Engineer: The target is mouse WD repeat-containing protein 54 (Wdr54): MFRRERSIPLRSSAAALSNNLSVLQLPARDLTHFGVVHGPSAQLLSAAPEGVPLAQRQLHVKEGAGVSPPLITQVHWCVLPFRVLLVLTSHRGIQMYESDGSVMVYWHALDSGDASSVQAMFARGIAASVHFICVGTCSGRVLVFDIPAKGPNIVLSEELAGHQTPITDIATERAQGQDGVADMVTADDSGVLCVWRSGPEFTLLTRIPGFGVPCPSVQLWQGIVAAGYGNGQVRLYDASTGALHVQISAHARTISALDLAPEVGKLLSAAEDTFVHIWKLNRNPESGSIEVEHCHGECISDTQVCGARFCDPLGSSFAVTGYDLAEILRFGTV
The starting nanobody is: EVQLLESGGGEVQPGGSLRLSCAASGFTFSSYDISWYRQAPGKQREWVSTIRSGGSTNYAESVKGRFTISRDNAKNTLYLQMSSLRAEDTAVYYCAAYSDEWSLSYDYWGQGTLVTVKP

Modelled complex:
């Protein structure tokens, strides 16, 4: 049973963006870092288990030569084998920072074309895959950055083509993969999903066609693709075959966040219908079929959920951001 | 210049008690979060307990109810009171400190003190 705990104040309310809560879990230090976007800025908070912020910092969209508005789409901690980078995506490009947000180590401006382009440019969707950071774009291309173990010598090493509409989210395999290979799922505004395998070049393993509904949020765990859709459905696919195993009418409105507690196989879904649901995922060892069990439902009264994340790998606590809400709500088991 | 010096280790019978100390110097002890870690022969170092600068405490599940962490900021000293000791508690115990809430790792480590629980 979850109960509401002490909230963490924000300087500005959370913007109405899907996936508008990022978490870096530091259980050995008994700390959690939070990232929340509002317009041209992102707030970073480091908080103790009591919900008291111990430190905070703000990041801002870089001043650029282009005409794109200074709006951030996402902030995310990318955990790599040798370092942790904080990545910020916006309508102007991609900013990468040391993990504490204090130093920008890399900037990639989006090539908007000259004034002949009438389409809004933006980056959206961020994940770490082994020593790569992958970032989605509004064209459906995924940019792959090769990250050195130390120093600023980051290079754009590859562009992935698999999508024809803007990338919404990217997620890397959450199960313990130990061999320097990680699978990754990308999602777009048409609901198309692509599953990739990292390597010297990224390889497309599976393409799952859309059905006319955007897919704002995805997760990948033990070869299970969990996708949250604009119509409130959660769908579970086999990552290797693309077969749909489970379709749940989980929410009444757009799913704005999915997260996963990888040590226990729990999936969190959150939506504009003000609900957060927790599901248990399993794979039948004999048939290989993906199975799901509903574990918990929480009504977040008076707000449309923009972001939701587990705060520990066992899924015993989670945090929520809501549209126009100037605090991060926290929930924990008794 | 910075030092963390553990002491109080030794041999003890199962069910016995020991109190470990970690004396700190060369930094502002009261501002730091301090943890105990342990490393058994042939195993990786594991987290045991943390006490924060504000006094709140957390424990690994394997030691909850048996170990108590505390600090005396006037003496710049961290303590670990261990009771109901078991053979599995045999390890070198280390203290570790950090000052920056954003840091991903500990700033300072001690050299360790050996605890042996004998049958």
């Amino acid at each position: 049973m979850f109960r509401r705990e002490r909230s963490i104040p924000l300087r500005s309310s959370a913007a109405a963006l899907s996936n508008n809560l990022s978490v870096l879990q530091l259980p050995a230090r008994d700390l959690t870092h939070f990232g929340v976007v509002h317009g041209p800025s992102a707030q970073l908070l480091s908080a103790a288990p009591e919900g008291v912020p111990l430190a905070q910092r703000q990041l801002h969209v870089k001043e650029g030569a282009g005409v794109s508005p200074p709006l951030i789409t996402q902030v995310h901690w990318c955990v790599l084998p040798f370092r942790v980078l904080l990545v910020l995506t916006s309508h102007r490009g991609i900013q990468m920072y040391e993990s504490d947000g204090s130093v920008m180590v890399y900037w990639h401006a989006l090539d908007s074309g000259d004034a002949s382009s009438v389409q809004a440019m933006f980056a959206r969707g961020i994940a770490a895959s082994v020593h790569f950071i992958c970032v989605g774009t509004c064209s459906g291309r995924v940019l792959v950055f090769d990250i050195p173990a130390k120093g600023p010598n980051i290079v754009l090493s590859e562009e992935l083509a698999g999508h024809q509409t803007p990338i919404t989210d990217i997620a890397t395999e959450r199960a313990q993969g130990q061999d320097g290979v990680a699978d990754m799922v990308t999602a777009d505004d048409s609901g198309v999903l692509c599953v990739w395998r990292s390597g010297p070049e990224f390889t497309l393993l599976t393409r799952i066609p859309g059905f006319g509904v955007p897919c704002p949020s995805v997760q990948l765990w033990q070869g299970i693709v969990a996708a949250g859709y604009g119509n409130g459905q959660v769908r579970l696919y086999d990552a290797s075959t693309g077969a749909l195993h489970v379709q749940i009418s989980a929410h009444a409105r757009t799913i704005s966040a999915l997260d996963l507690a990888p040590e226990v196989g729990k999936l969190l879904s959150a939506a504009e219908d003000t609900f957060v649901h927790i599901w248990k995922l399993n794979r039948n060892p004999e048939s290989g079929s993906i199975e799901v069990e509903h574990c918990h439902g929480e009504c977040i009264s008076d707000t449309q959920v923009c972001g939701a994340r587990f705060c520990d790998p066992l899924g015993s606590s989670f945090a929520v951001t809501g549209y126009d809400l100037a605090e991060i709500l926290r929930f924990g088991t008794v | 210049e910075v030092q963390l010096l553990e002491s109080g280790g030794g041999e003890v019978q199962p069910g016995g008690s020991l109190r470990l100390s970690c004396a700190a110097s060369g930094f502002t002890f009261s501002s730091y979060d301090i943890s105990w870690y342990r490393q058994a022969p042939g195993k990786q170092r594991e987290w045991v307990s943390t006490i924060r600068s504000g006094g709140s405490t957390n424990y690994a599940e394997s030691v909850k109810g048996r170990f108590t962490i505390s600090r005396d900021n006037a003496k710049n000293t961290l303590y670990l009171q261990m009771s109901s000791l078991r053979a599995e508690d045999t390890a070198v115990y280390y203290c570790a400190a950090y000052s920056d809430e954003w840091s991903l790792s500990y700033d300072y480590w001690g050299q360790g003190t050996l605890v042996t629980v004998k049958p």
Where is the site?

Analyst: It takes in the target's helical P27 to R29, strand residues including L24, L26, D30, L31 and L54 to R57, and loop residues such as P49 and E50. Numbering is sequential along each chain, with no antibody scheme. Every structure and binding verdict here comes from prediction, not measurement.

Engineer: Suppose the binder takes S56R, A97R and E101Y. What happens to binding?

Analyst: Predicted binding stays put. Neither the start nor this variant, changed in CDR2 and CDR3, can be placed reliably on the target. The start remains the incumbent.

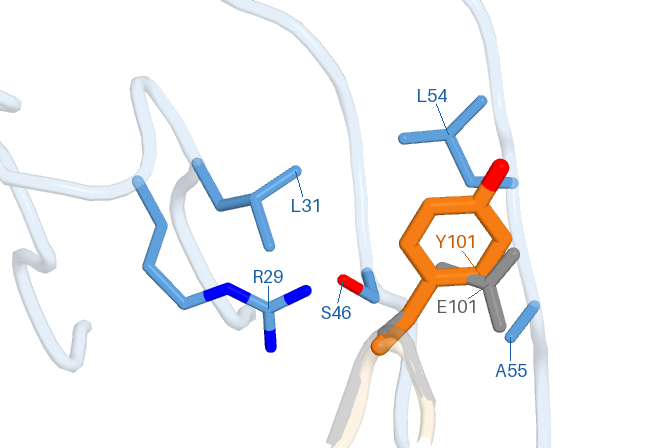
E101Y near target R29, L54 and A55, with the old side chain gray, the new one orange and target residues blue. In every panel, a dashed line is a polar contact in that particular model; the description keeps to bonds found in a majority of the models.

Engineer: Judge D33E with E101Y: does binding drop?

Analyst: No, it holds at the same poor predicted level. Lengthening the CDR1 acid while replacing a CDR3 acid with a ring yields no dependable pose.

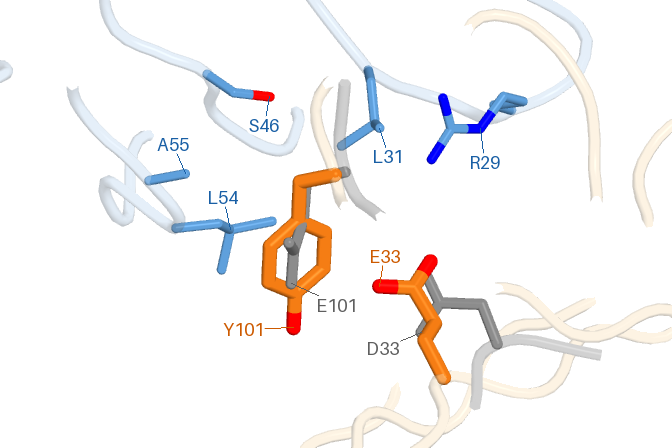
D33E and E101Y, with target R29, L31 and L54.

Engineer: I need a binder at least as good as the incumbent. Does S56Y with E101Y clear that bar?

Analyst: Yes, but it only matches a poor prediction. The two tyrosines add aromatic surface without settling the pose, and are not kept.

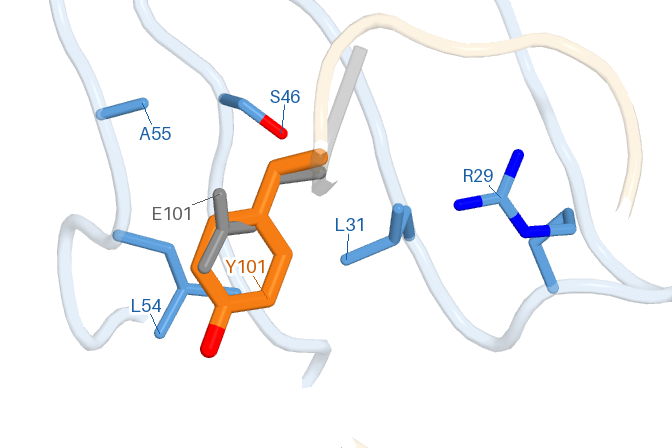
E101Y, with target S46, L54 and A55.

Engineer: What happens with D33Y and E101Y?

Analyst: Expected binding stays equally poor. Two negative charges give way to rings, and the placement remains uncertain.

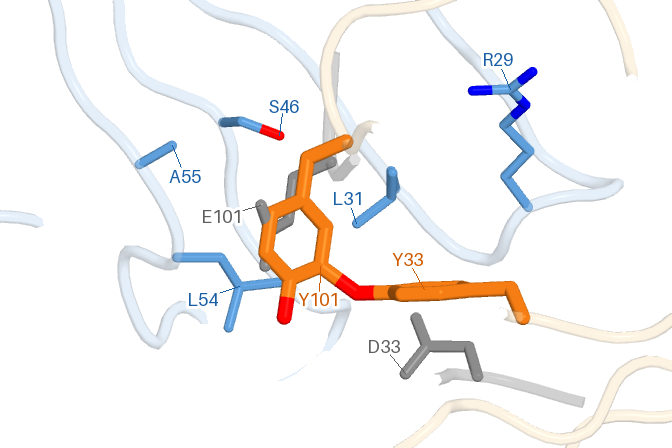
D33Y and E101Y, with target R29, L31 and A55.

Engineer: Does binding drop with just S56R and E101Y?

Analyst: No, the prediction holds steady. Leaving A97 small works no better than the first trial, so the start stays.

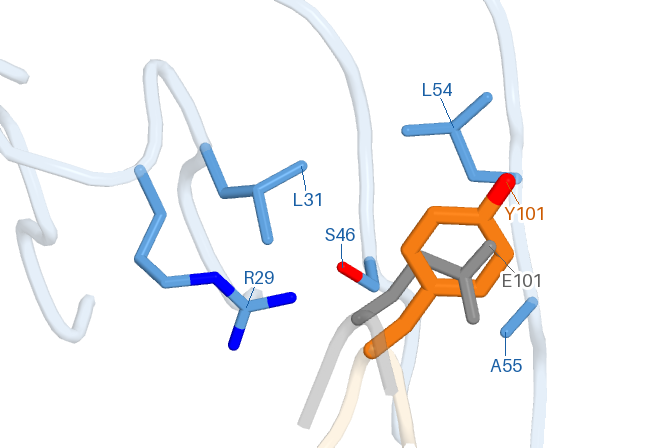
E101Y, with target R29, S46 and L54.

Engineer: Do Y32N, S56Y, E101Y and Y108H together reach the incumbent's level?

Analyst: Yes, and they surpass it in predicted binding, so all four carry forward. S56Y with E101Y gives no gain on its own, which suggests that replacing the tyrosine at 32 in CDR1, at 108 in CDR3, or both contributes. The pose is still too uncertain for contacts to explain why.

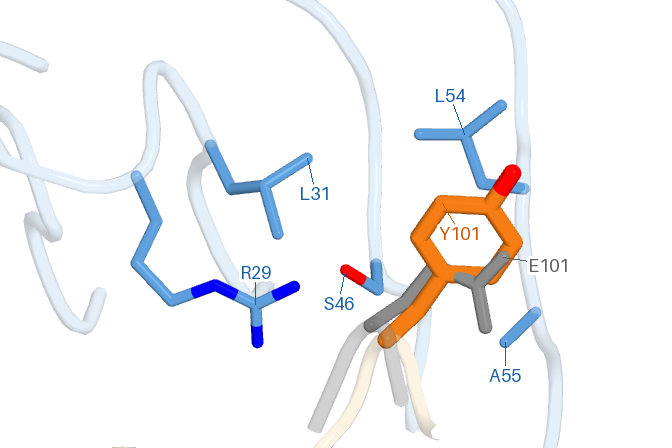
E101Y, with target L31, L54 and A55.

Engineer: On that design, what do W102V, S103E and L104N do?

Analyst: Predicted binding decreases, and the incumbent stays. Neither design has a trustworthy pose. CDR3 loses two large hydrophobic side chains and gains a charge, plausibly leaving less surface to bury, but no single mutation can be blamed.

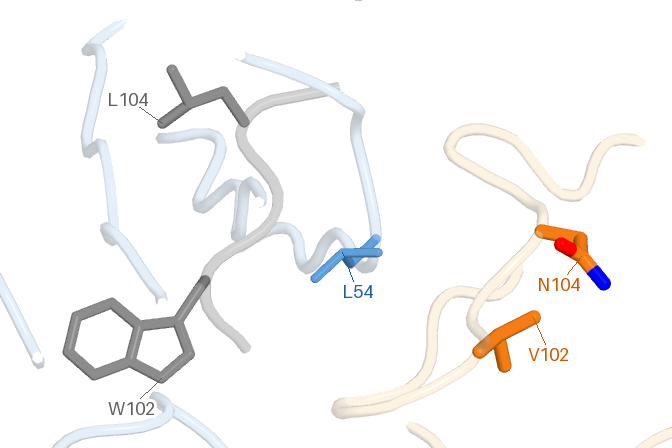
W102V and L104N near target L54, with the old binder laid onto the new pose.

Engineer: Judge A97R alone: does binding drop?

Analyst: No, it holds about steady in the prediction. The long, charged arginine at the base of CDR3 finds no lasting partner on the target, and is not kept.

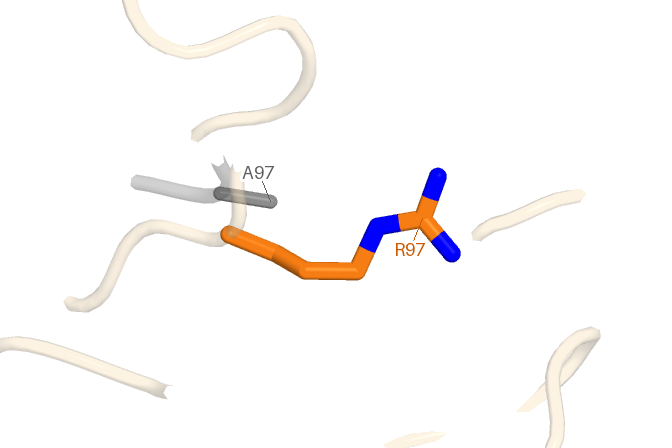
A97R, with no target residue close enough to draw.

Engineer: Does a variant with N32Y, D33E, Y56H, S105E and Y106M clear the bar?

Analyst: Yes, its predicted binding is better, and it becomes the incumbent. Where the pose was unresolved, binder E33 now forms a salt bridge with target R29, and binder H56 rests against target E50. Glutamate reaches one carbon farther than aspartate, which may help it meet the arginine. The binder's restored Y32, along with E105 and M106, makes no consistent target contact. Still, the gain belongs to the five mutations as a group.

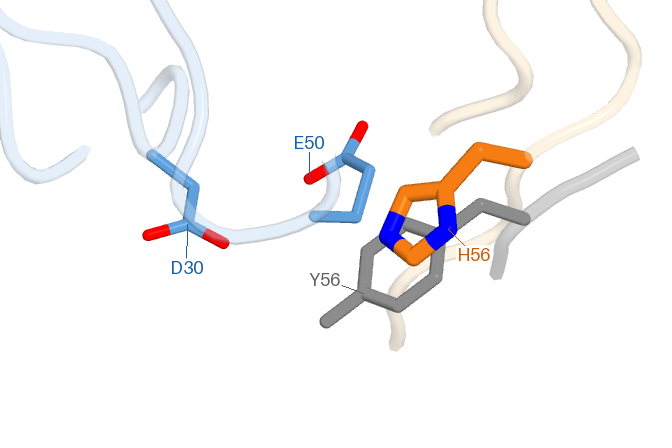
Y56H, with target D30 and E50.

Engineer: Next come H56Y and A97R. What happens?

Analyst: Computed binding increases, and both carry forward. Whereas H56 lay against target E50, Y56 presses on target D30 and hydrogen bonds to it. Binder W47 also gains contact with target A28, and binder R52 with target L31. Position 97 stays off the target before and after. The tyrosine, with its longer reach and hydroxyl, seems the likelier contributor in this setting, though an indirect effect of R97 is possible.

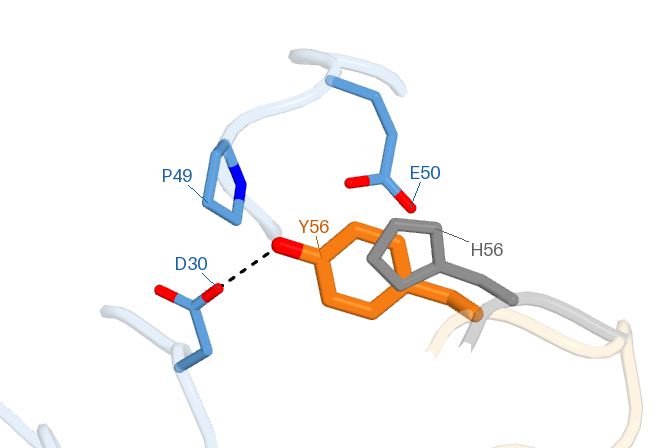
H56Y, with target D30, P49 and E50.

Engineer: Judge Y98W: does binding drop?

Analyst: No, it is predicted to climb, and W98 joins the incumbent. Both rings at this CDR3 position lie against target R29, and this trial isolates the mutation. The broader indole probably covers more of the arginine and may offer a better cation–π interaction.

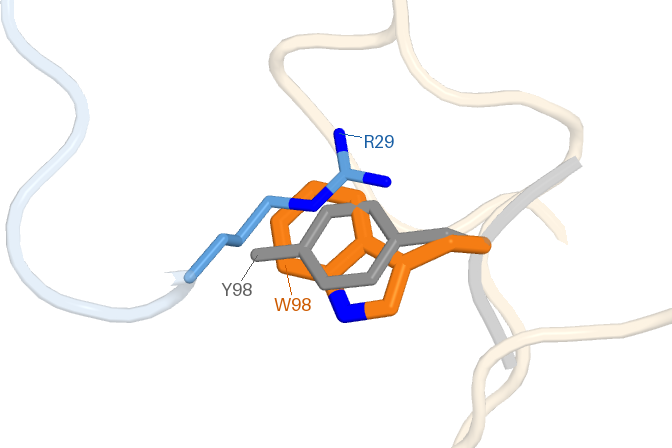
Y98W, with target R29.

Engineer: Is W98Y with L104I at least as good as the incumbent?

Analyst: No, its modelled binding falls short. Y98 still meets target R29 but undoes the previous gain. Binder L104 nestles among target L24, L26, V84 and S99, while I104 keeps only the last two. Isoleucine branches closer to the backbone and may fit this largely hydrophobic patch less well, though W98Y could explain the loss by itself. A new hydrogen bond from binder W47 to the backbone of target A28 does not compensate.

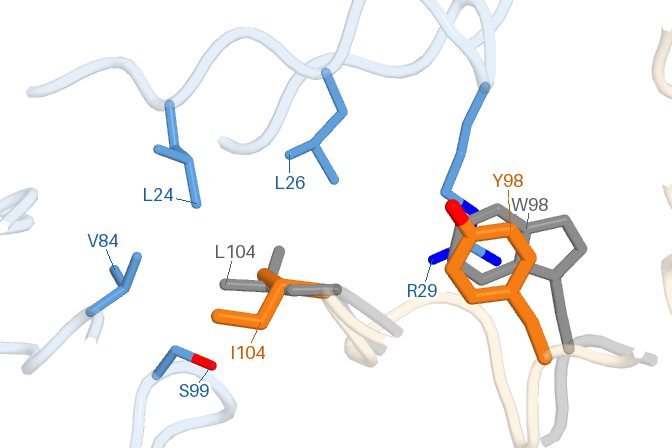
L104I and W98Y, with target L24, L26, R29, V84 and S99.

Engineer: What happens with T50H, W98Y and M106L?

Analyst: Predicted binding decreases, so none is kept. In CDR2, T50 only grazes target A28, whereas H50 leans on target R29 and D30. Hydrogen bonds appear from binder N58 to target D30 and from the binder's W102 backbone to target H33. However, binder W47, Y56 and Y101 lose their packing against target A28, D30 and A55, respectively. Y98 still touches target R29, and position 106 remains out of contact. The bulkier histidine may shift the interface, but losing the tryptophan confounds that reading.

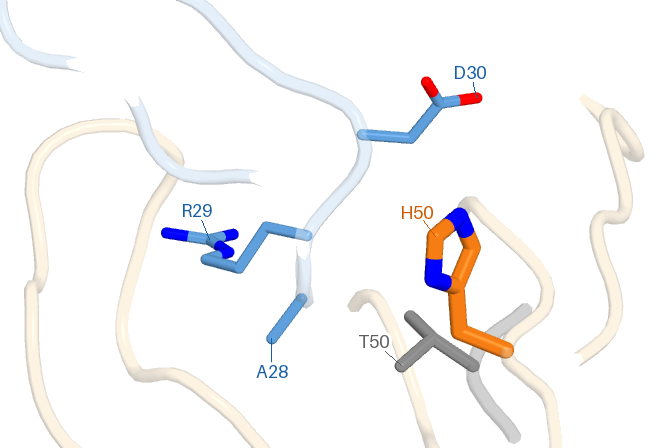
T50H, with target A28, R29 and D30.

Engineer: Judge T50Q, Y56H and W98Y: does binding drop?

Analyst: Yes, it drops in the prediction. Q50 reaches target R29 and Y98 stays against it. But H56 only brushes target D30 and E50, giving up the tyrosine's hydrogen bond to D30 and its packing across D30, P49 and E50. The smaller rings at 56 and 98 plausibly account for the loss, and the effect of Q50 itself is unknown.

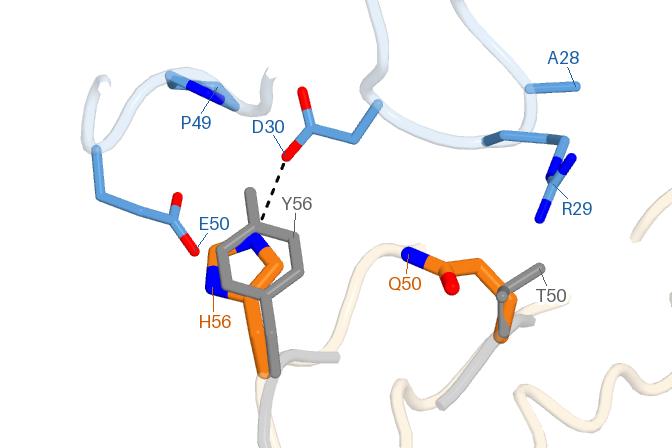
Y56H and T50Q, with target A28, R29, D30, P49 and E50.

Engineer: Which design is best overall?

Analyst: The incumbent from the Y98W trial: EVQLLESGGGEVQPGGSLRLSCAASGFTFSSYEISWYRQAPGKQREWVSTIRSGGYTNYAESVKGRFTISRDNAKNTLYLQMSSLRAEDTAVYYCARWSDYWSLEMDHWGQGTLVTVKP
It differs from the start by D33E, S56Y, A97R, Y98W, E101Y, S105E, Y106M and Y108H. Its predicted binding is far better, with moderate confidence in the interface.

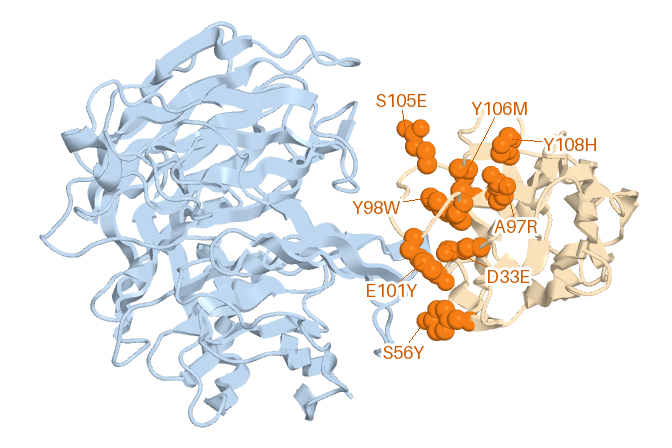
The whole final complex, with the target pale blue, the binder pale orange and side chains that differ from the start as orange spheres.

Engineer: So what does this target want from a binder?

Analyst: The predictions favor surrounding target R29 with a glutamate at binder position 33, a tryptophan at 98, and backbone hydrogen bonds from binder D100, Y101 and S103. In CDR2, they favor tyrosine at 56 against target D30, alongside binder R52, which forms a salt bridge with target E50. Binder N58 and framework W47 hold the target's P27 backbone and A28, respectively.

Large aromatic and hydrophobic CDR3 side chains supply much of the packing. Y101 covers target L54 and A55, W102 spans target H33, L44 to S46 and A55 to R57, and L104 fills the patch around target L24, L26 and V84.

The predictions argue against returning 98 to tyrosine. Stripping the hydrophobes at 102 and 104, putting isoleucine at 104 or enlarging 50 also warrants caution, though each appears only alongside other mutations.